# Reshaping an Antibody Interface on a DUF427 Domain-Containing Protein

The target was a DUF427 domain-containing protein from *Arthrobacter*.

Target sequence: MPKAVWNNQVIAESATTVLVEGNHYFPKDSVKEEFFRPSPTQTTCPWKGQAHYVTLEADGKQSVDAGWFYPQPKDAAQNIKDHYAFWRDVVVTD

Starting antibody, each chain numbered sequentially from its first residue: VH: QVQLVQSGSELKKPGASVKVSCKASGYTFTDYDMNWVRQAPGQGLEWMGWINTYTGKPTYAQGFTGRFVFSLDTSVSTAYLQISSLKAEDTAVYYCAREIASLDSDPPGFDPLGVWGQGTTVTVSS VL: DIQMTQSPSTLSASVGDRVTITCRASQSIYEQLAWYQQKPGKAPKLLIYKATNLQSGVPSRFSGSGSGTEFTLTISSLQPDDFATYYCQQYDRFPWTFGQGTKLEIK

In silico complex, binder last:
């Protein structure tokens, strides 16, 4: 079962992730939003649209922009709308 | 076929302004962000910042937050760099550059610069 | 800001030599490292992305390695066309930063 671990804590876990370009996109209801803080960062994907970011925070530690999601994806990426993917110091396992 | 074509070289006096254009072709302009890179004579490359071509929001590197302004005209697929109150130390080649298209990029917009304009030399002298 | 430090600043070598250029980041950039080649009067050309991936159209004698804070660019058998200045760049976090460059000269 795919899961994302950060700061020795499982921050997302789901059997129903969508795998796109090698990234597990976790459904919104499978992530632990208490670890999420808003980020002003937005970047452009030519076929998925505008990526928005979250910063992870717990126990006085932060990982800036360590998660991303598409709240308004382009047509080809509607299957990952409001799904979260992780990078940097987040460990994602199958 | 993907191209960035920049405006021609400029000779300016201190205190003047310059506006460098970067016209994109061969792709959808608002699908890729635009970066600006400076190279002073005999010096290395210096990233100046980037502009999100969809939202129009610029991000400037330290040292470029004052006299340097990035802007867009999406109707003609063109990015602009404007430098005001020109100083002699602004003499440089200014490049526009676009990120590569990467299928395994994590996440988007954190990709290196694969498409470069030819550069615009701005010379500031009295 | 993440400081990128290249060594050597200048490298003299002969055609056919194996050369290595190193790049060190002041903190971990994971694999978010690119290498560029620049010849006088020309725009930089991307050679390597994500530390190890060869950009399309770049000769296979170029290779990259490393992760975290230490990276290398290797040219396995130097050709006349390879005499240029080489830059590393991190693109892990803003502001993006370049190394100061390594000028590769004919011996």
């Amino acid at each position: 079962m795919p899961k994302a671990v950060w700061n020795n804590q499982v921050i997302a876990e789901s059997a129903t992730t969508v795998l796109v370009e090698g990234n597990h996109y976790f459904p919104k209801d499978s992530v632990k939003e208490e670890f999420f803080r808003p980020s002003p960062t937005q970047t452009t994907c030519p076929w998925k649209g505008q990526a928005h970011y979250v910063t992870l925070e717990a126990d006085g530690k932060q990982s800036v922009d360590a998660g991303w999601f598409y709240p308004q994806p382009k047509d080809a990426a509607q299957n990952i709308k409001d799904h979260y993917a992780f990078w940097r110091d987040v460990v994602v396992t199958d | 076929q993907v191209q960035l074509v920049q405006s021609g070289s400029e000779l300016k006096k201190p205190g003047a302004s310059v506006k460098v254009s970067c016209k994109a072709s061969g792709y959808t302009f608002t699908d890729y962000d635009m970066n600006w890179v400076r190279q002073a004579p005999g010096q290395g490359l210096e990233w100046m910042g980037w502009i999100n071509t969809y939202t129009g929001k610029p991000t400037y590197a330290q040292g470029f937050t004052g006299r340097f302004v990035f802007s867009l005209d999406t109707s003609v697929s063109t990015a602009y760099l404007q430098i005001s109150s020109l100083k002699a130390e602004d003499t440089a080649v200014y490049y526009c550059a676009r990120e590569i298209a990467s299928l395994d990029s994590d996440p988007p917009g954190f990709d290196p610069l694969g498409v470069w304009g030819q550069g615009t030399t701005v010379t500031v002298s009295s | 800001d993440i400081q990128m430090t290249q060594s050597p600043s200048t490298l003299s070598a002969s055609v056919g030599d194996r050369v290595t250029i190193t790049c060190r980041a002041s903190q971990s950039i994971y694999e978010q490292l690119a290498w560029y080649q620049q010849k006088p009067g020309k725009a930089p050309k991307l050679l390597i992305y994500k530390a190890t991936n060869l950009q399309s159209g770049v000769p296979s004698r170029f290779s990259g390695s490393g992760s975290g804070t230490e990276f290398t660019l290797t040219i396995s058998s130097l050709q006349p066309d390879d005499f240029a200045t080489y830059y590393c760049q991190q693109y892990d976090r803003f502001p993006w930063t370049f190394g100061q460059g390594t000028k590769l000269e004919i011996k």

The structures and the direction of every binding change described here were computed, and none was confirmed by measurement.

## 1. Heavy-chain Tyr54Phe / light-chain Gln32Arg

The first variant joined two swaps. Heavy-chain Tyr54, in CDR-H2, rested against the target's Gln50. Light-chain Gln32, in CDR-L1, made only slight contact with the target's Trp87.

The pair gave a predicted gain and became the new template. Phe54 kept the contact with Gln50, while Arg32 settled against Trp87, though close to the like-charged Arg88 of the target. Heavy-chain Asn52 also gained a hydrogen bond to the backbone of the target's Gln42. The fuller contact with Trp87 may have helped, but the swaps were not separated.

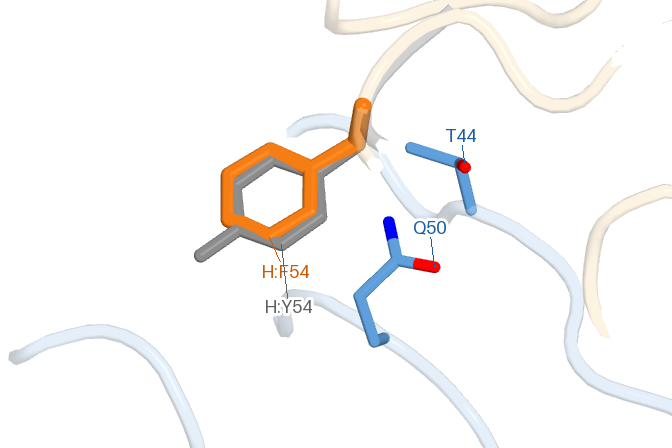
Heavy-chain Tyr54Phe beside target residues Thr44 and Gln50, with the old side chain in gray, the new one in orange and the target in blue. These views use one predicted model apiece and draw its polar contacts as dashes; some don't hold up in repeat predictions, and the text doesn't count them.

## 2. Heavy-chain Gly109Lys

Heavy-chain Gly109, in CDR-H3, had no side chain to offer and only brushed the target's Thr43 and Thr44. The swap placed a long, positively charged side chain there.

A large predicted loss followed, so the template stayed as it was. Lys109 actually gained contacts, touching both threonines and hydrogen-bonding to the backbone of Thr44. Those contacts do not explain the result; perhaps the loop had little room for a side chain.

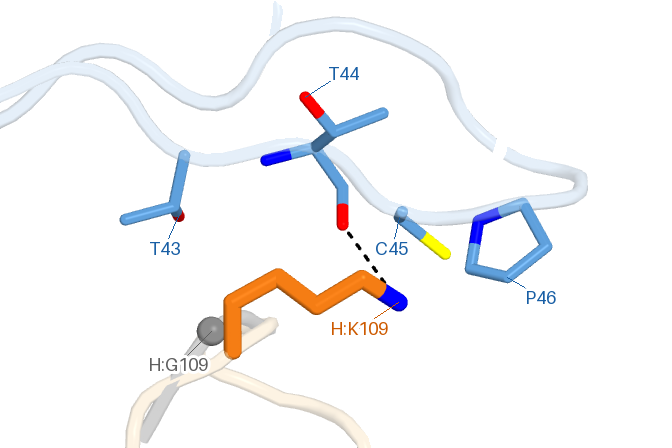
Heavy-chain Gly109Lys near target residues Thr43, Thr44, Cys45 and Pro46.

## 3. Heavy-chain Trp50Met/Phe110Glu

Heavy-chain Trp50, in CDR-H2, lay against the target's Thr43. Phe110, in CDR-H3, touched the target's Tyr53 and Trp87. One swap replaced an aromatic ring with a flexible chain, and the other replaced one with an acid.

This variant brought a large predicted loss and was set aside. Met50 held no lasting contact, and Glu110 kept Trp87 but not Tyr53. Asn52 lost its bond to Gln42, although heavy-chain Asp33 gained one to the backbone of Thr44. A charge probably suited the aromatic surroundings poorly, but the share of each swap is unknown.

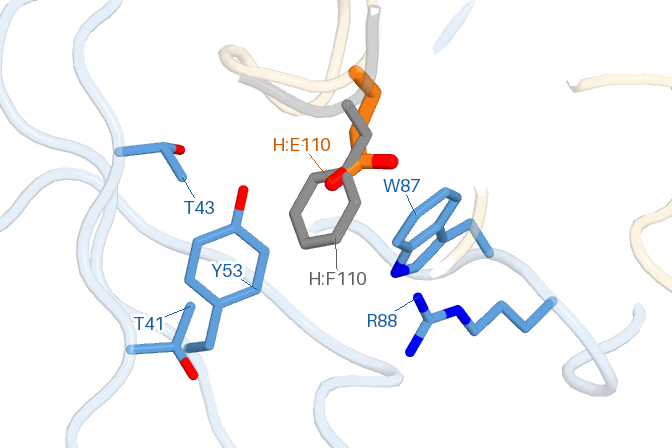
Heavy-chain Phe110Glu, from the paired variant, near target residues Tyr53, Trp87 and Arg88.

## 4. Heavy-chain Pro107Leu

Heavy-chain Pro107, in CDR-H3, sat among three aromatic residues of the target: Tyr53, Trp68 and Trp87. Leucine kept the position nonpolar but was larger and more flexible.

There was no clear predicted change, and the template was kept. Leu107 touched only Trp87, and the neighboring Pro108 lost Thr44 and Cys45 while gaining Tyr53. Asp33 and Asp106 each picked up a hydrogen bond, to Thr44 and Asn23 of the target. These gains may have offset the lost contacts.

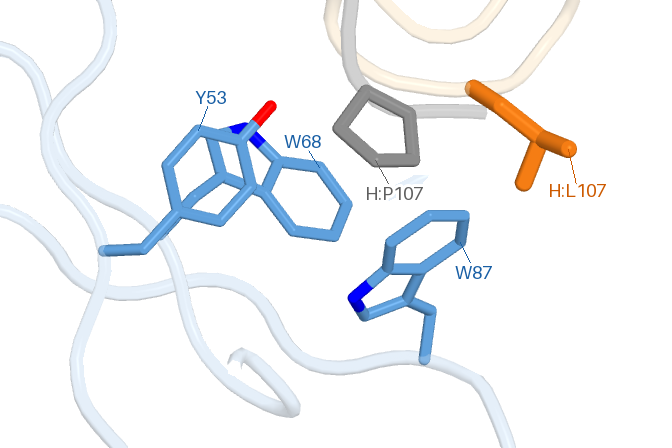
Heavy-chain Pro107Leu facing target residues Tyr53, Trp68 and Trp87.

## 5. Heavy-chain Asp104Thr

Heavy-chain Asp104, in CDR-H3, came only marginally near the target's Glu21, another acid. Threonine removed the charge and shortened the side chain.

Predicted binding was essentially unchanged, and the template remained in place. Thr104 made no lasting contact, while Asp33 gained a hydrogen bond to the backbone of Thr44. The likeliest reading is that this side chain contributed little either way.

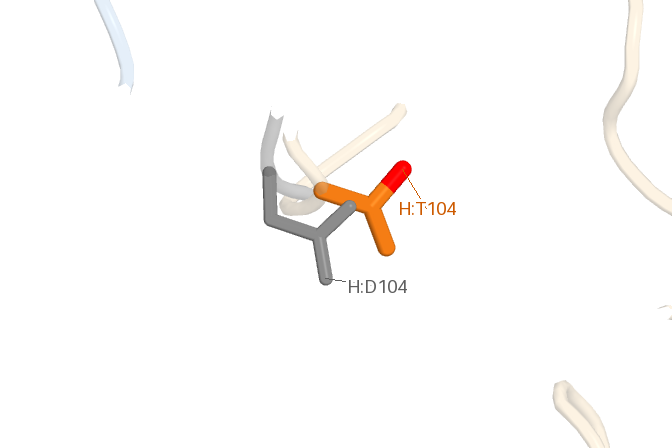
Heavy-chain Asp104Thr, with no target residue close enough to be drawn.

## 6. Heavy-chain Pro107Ile/Phe110Val

This variant changed two CDR-H3 neighbors on the target's aromatic patch. Pro107 touched Tyr53, Trp68 and Trp87; Phe110 shared Tyr53 and Trp87. Both replacements were nonpolar, but valine is smaller than phenylalanine and lacks its ring.

The result was a predicted loss, and neither swap was carried forward. Ile107 kept both tryptophans and Val110 kept Trp87, yet neither held Tyr53. Asn52 also lost its bond to Gln42. Reduced contact with Tyr53 is a plausible cause, though the pair cannot show which swap mattered more.

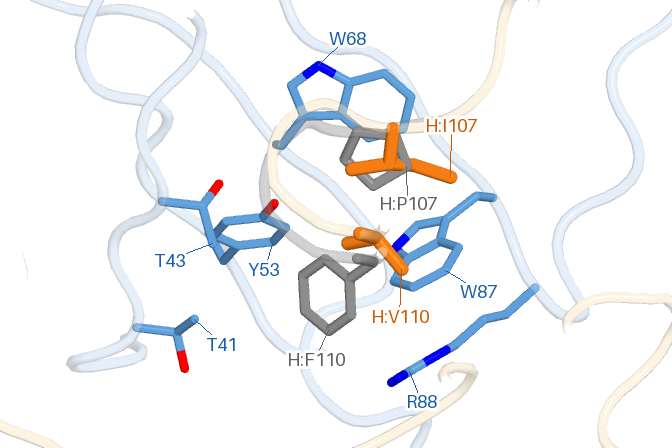
Heavy-chain Pro107Ile/Phe110Val near target residues Tyr53, Trp68 and Trp87.

## 7. Heavy-chain Pro108Leu/Phe110Met

Heavy-chain Pro108, in CDR-H3, made backbone hydrogen bonds to the target's Thr43 and Tyr53 and lay against Thr44, Cys45, Ala51 and Tyr70. Phe110 again touched Tyr53 and Trp87. Both incoming side chains were flexible and nonpolar.

The variant suffered a large predicted loss, leaving the template untouched. Leu108 retained only the backbone bond to Thr43, and Met110 retained only Trp87. Losing so much contact at two adjoining points probably hurt, but the two effects were not isolated.

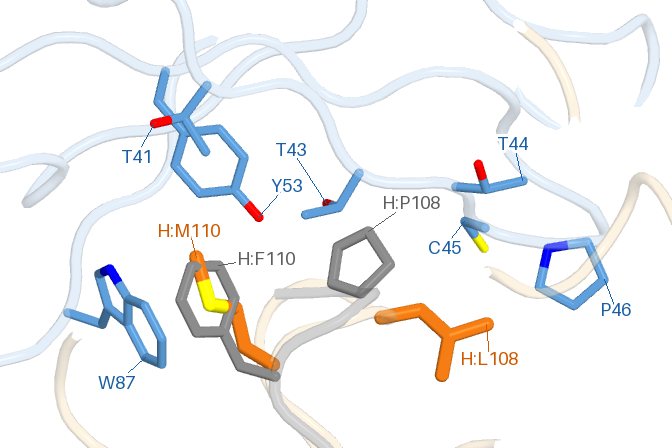
Heavy-chain Pro108Leu/Phe110Met near target residues Thr43, Thr44, Cys45, Tyr53 and Trp87.

## 8. Heavy-chain Asp111Gly / light-chain Phe94Tyr

Neither original residue, Asp111 in CDR-H3 or Phe94 in CDR-L3, held a lasting contact with the target. One swap removed an acidic side chain; the other added a hydroxyl group to an aromatic ring.

Together they produced a predicted gain, and both joined the template. The new residues still made no lasting contact themselves. Elsewhere, Asp33 gained a hydrogen bond to the backbone of Thr44, and Phe110 came to rest against Thr43. Any benefit was therefore probably indirect, and it cannot be assigned to either swap.

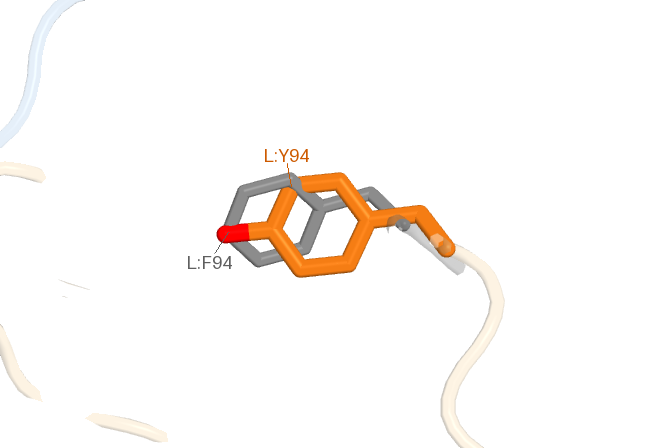
Light-chain Phe94Tyr, with no target residue close enough to be drawn.

## 9. Heavy-chain Glu99Ile

Heavy-chain Glu99, in CDR-H3, made slight contact with the target's Thr44 and had no charged partner there. Isoleucine replaced the acid with a nonpolar side chain.

This single swap gave a predicted gain and entered the template. Ile99 had no lasting contact, Phe110 lost its touch on Thr43, and light-chain Arg93 now lay near the like-charged Arg88. The contacts thus do not account for the gain; removing an unpaired charge is one possible reason.

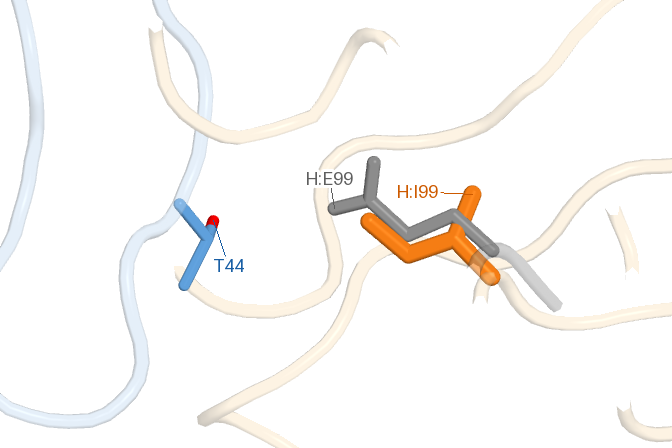
Heavy-chain Glu99Ile near target residue Thr44.

## 10. Heavy-chain Phe110Arg / light-chain Arg32Ile

Heavy-chain Phe110 touched the target's Tyr53 and Trp87, and light-chain Arg32 also lay against Trp87. The variant put a positive charge at the first position and removed one from the second.

A large predicted loss resulted, and the template was retained. Arg110 formed a salt bridge with the target's Asp65 and kept Trp87, but lost Tyr53. Ile32 still touched Trp87, while light-chain Tyr30 lost its hydrogen bond to the backbone of Asp89. The new salt bridge apparently did not make up for the lost aromatic contact, though the swaps remain entangled.

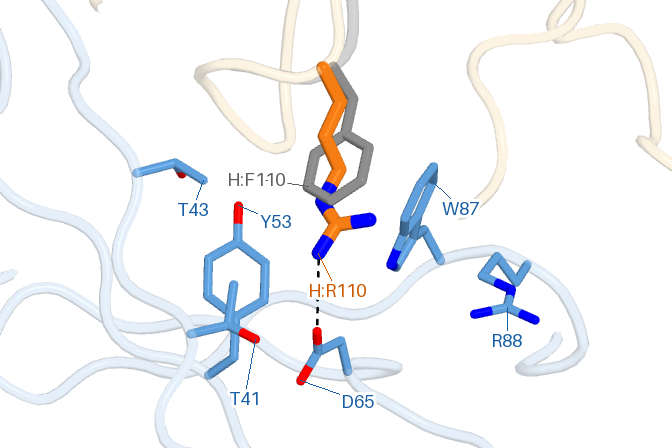
Heavy-chain Phe110Arg near target residues Tyr53, Asp65, Trp87 and Arg88.

## 11. Heavy-chain Pro107Leu/Pro108Leu

Here both CDR-H3 prolines became leucine. Pro107 touched Tyr53, Trp68 and Trp87; Pro108 lay against Thr44, Cys45, Ala51 and Tyr70, with backbone hydrogen bonds to Thr43 and Tyr53.

The outcome was a predicted loss, and the prolines stayed. Leu107 held no lasting contact. Leu108 kept both backbone bonds but moved its side-chain contacts to Trp68 and Trp87. Since Pro107Leu alone had made no clear difference in an earlier template, Pro108Leu is the likelier source, though not a proven one.

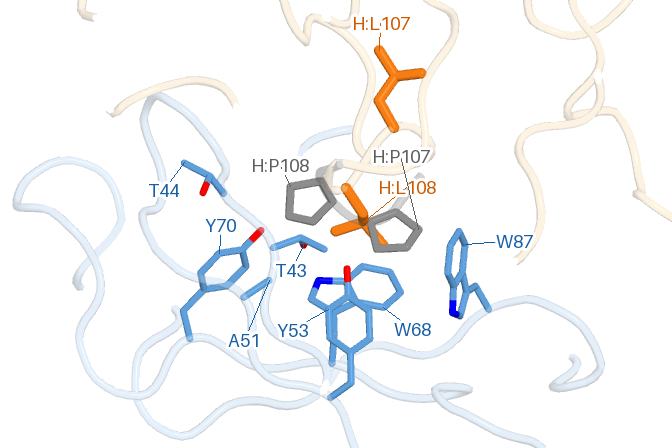
Heavy-chain Pro107Leu/Pro108Leu near target residues Thr44, Ala51, Tyr53, Trp68, Tyr70 and Trp87.

## 12. Heavy-chain Asp31Gly / light-chain Arg93Ser

Heavy-chain Asp31, in CDR-H1, touched the target's Pro46 and formed a salt bridge with Lys74. Light-chain Arg93, in CDR-L3, sat near the like-charged Arg88.

Predicted binding hardly moved, and the template was not replaced. Gly31 lost the salt bridge and made only slight contacts, while Ser93 removed the charge clash. Asp33 gained contact with Thr44. Losing an attraction and a repulsion together may have balanced out.

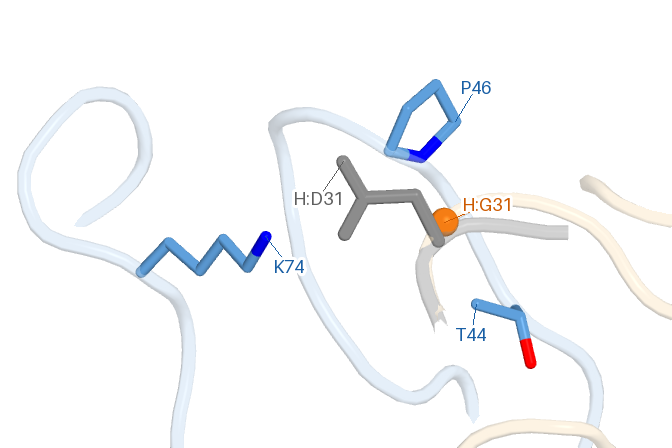
Heavy-chain Asp31Gly near target residues Thr44, Pro46 and Lys74.

## 13. Heavy-chain Gly109Gln / light-chain Arg32Met

Heavy-chain Gly109 still brushed Thr43 and Thr44, and light-chain Arg32 lay against Trp87. Glutamine introduced a long, uncharged polar side chain; methionine removed a charge.

The pair met a large predicted loss and was dropped. Gln109 touched both threonines and hydrogen-bonded to the backbone of Thr44, but Asp33 lost its own bond there. Met32 kept Trp87. As with lysine at 109, added contacts came without a benefit, which hints that a side chain fits poorly there.

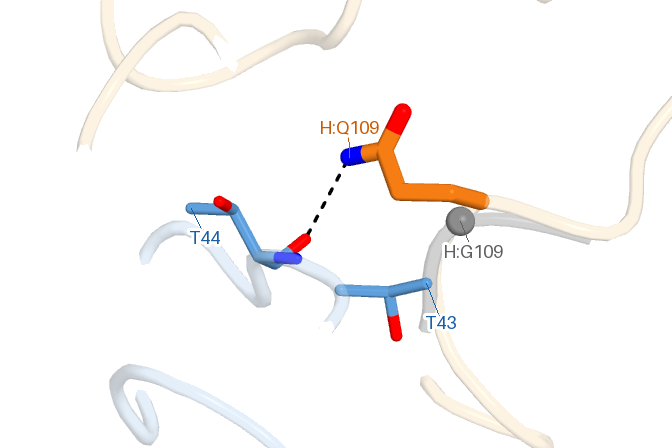
Heavy-chain Gly109Gln near target residues Thr43 and Thr44.

## 14. Heavy-chain Ser105Phe / light-chain Tyr94Met

Heavy-chain Ser105, in CDR-H3, shared a backbone-to-backbone hydrogen bond with the target's Glu21. Light-chain Tyr94 made slight contact with Thr41 and Thr43.

This combination gave a predicted loss and was not adopted. Phe105 had no lasting contact, and Met94 only grazed Thr43. Asp106 gained a hydrogen bond to Asn23 but came near the like-charged Glu21, and Asn52 lost Gln42. The lost backbone bond may have contributed, but the swaps were not tested apart.

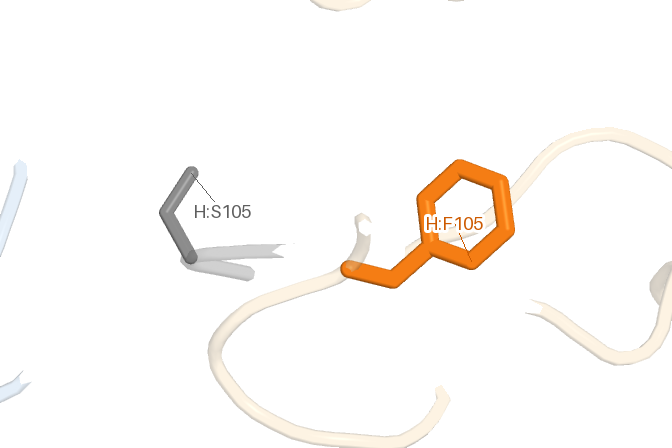
Heavy-chain Ser105Phe, with the old binder laid onto the new pose and no target residue close enough to be drawn.

## 15. Heavy-chain Asn52Ser / light-chain Tyr30Trp

Heavy-chain Asn52, in CDR-H2, hydrogen-bonded to Gln50 and to the backbone of Gln42. Light-chain Tyr30, in CDR-L1, lay against Arg88 and hydrogen-bonded to the backbone of Asp89.

A large predicted loss left the template unchanged. Ser52 held no lasting contact, and Trp30 touched Arg88 and Asp89 without the hydrogen bond. Trp50 also lost Thr43, and Asp33 lost its bond to the backbone of Thr44. Serine was probably too short to replace asparagine, but Trp30 may have contributed.

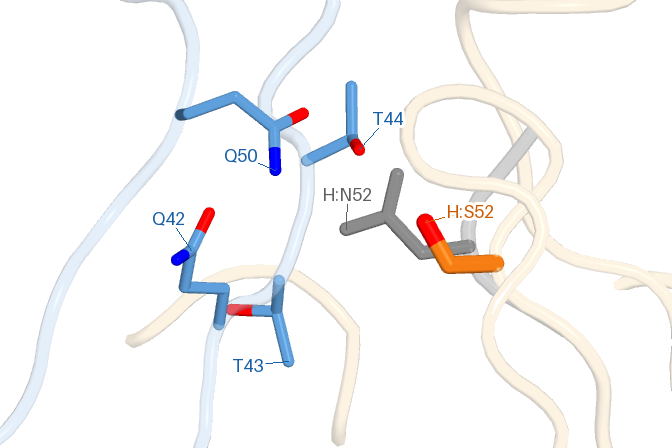
Heavy-chain Asn52Ser near target residues Gln42, Thr43, Thr44 and Gln50.

## 16. Heavy-chain Asn52Thr

The same asparagine, with its bonds to Gln42 and Gln50, was swapped alone for threonine, which is also polar but lacks the amide group.

The variant showed a predicted loss, so Asn52 stayed. Thr52 kept a hydrogen bond to Gln50 and touched it, but lost the one to Gln42, and Trp50 again lost Thr43. This supports a role for asparagine's amide in reaching both glutamines.

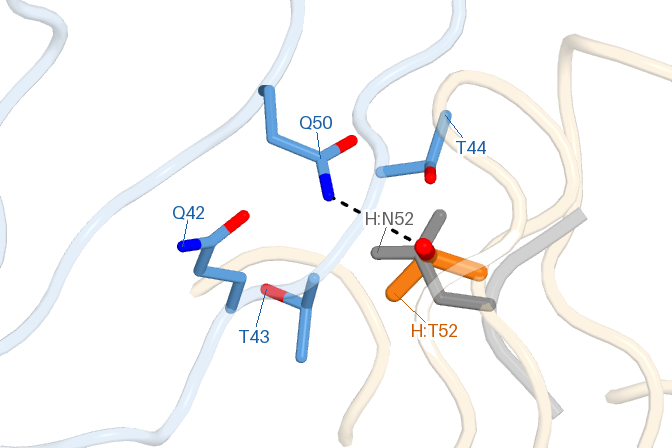
Heavy-chain Asn52Thr near target residues Gln42, Thr43, Thr44 and Gln50.

## The final design

The overall best was the template left by the Glu99Ile swap. It carried heavy-chain Tyr54Phe, Glu99Ile and Asp111Gly with light-chain Gln32Arg and Phe94Tyr, for a large predicted gain over the start.

Final antibody: VH: QVQLVQSGSELKKPGASVKVSCKASGYTFTDYDMNWVRQAPGQGLEWMGWINTFTGKPTYAQGFTGRFVFSLDTSVSTAYLQISSLKAEDTAVYYCARIIASLDSDPPGFGPLGVWGQGTTVTVSS VL: DIQMTQSPSTLSASVGDRVTITCRASQSIYERLAWYQQKPGKAPKLLIYKATNLQSGVPSRFSGSGSGTEFTLTISSLQPDDFATYYCQQYDRYPWTFGQGTKLEIK

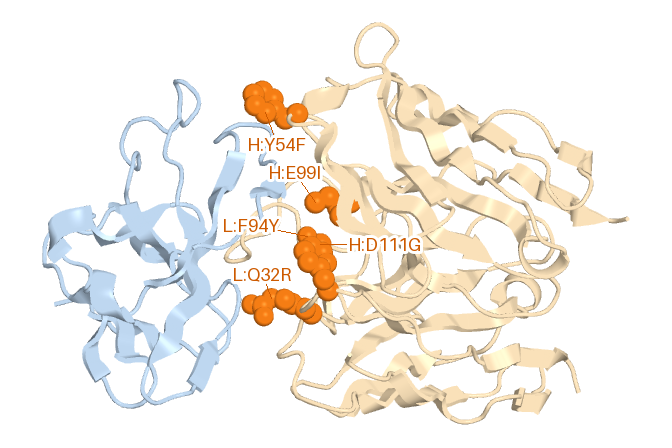
The whole final complex, with the target in pale blue, the binder in pale orange and the side chains that differ from the start as orange spheres.

## What this target wants from a binder

The predictions favored a nonpolar, aromatic-friendly CDR-H3 against the target's Tyr53, Trp68 and Trp87. At heavy-chain 110, phenylalanine was best: Glu, Val, Met and Arg all lost Tyr53 and all fared worse, though always alongside another swap. Pro108 also appeared worth keeping, while Pro107 tolerated leucine when changed alone. Position 109 favored glycine; lysine alone was costly, and glutamine fared badly in a pair.

In CDR-H2, position 52 favored asparagine, whose side chain reached both Gln42 and Gln50. Trp50 and Phe54 supplied ring contacts beside it, though neither was tested in isolation.

Charge needed a partner. Light-chain Asp92 paired with Arg88 throughout but was never varied. The salt bridge from heavy-chain Asp31 to Lys74 was less clearly needed, since its loss, paired with Arg93Ser, changed little. Replacing the unpartnered Glu99 was favorable.

The predictions advised against side chains at 109, charges in place of Phe110, and short replacements for Asn52. They also warned that more contacts did not always mean better predicted binding.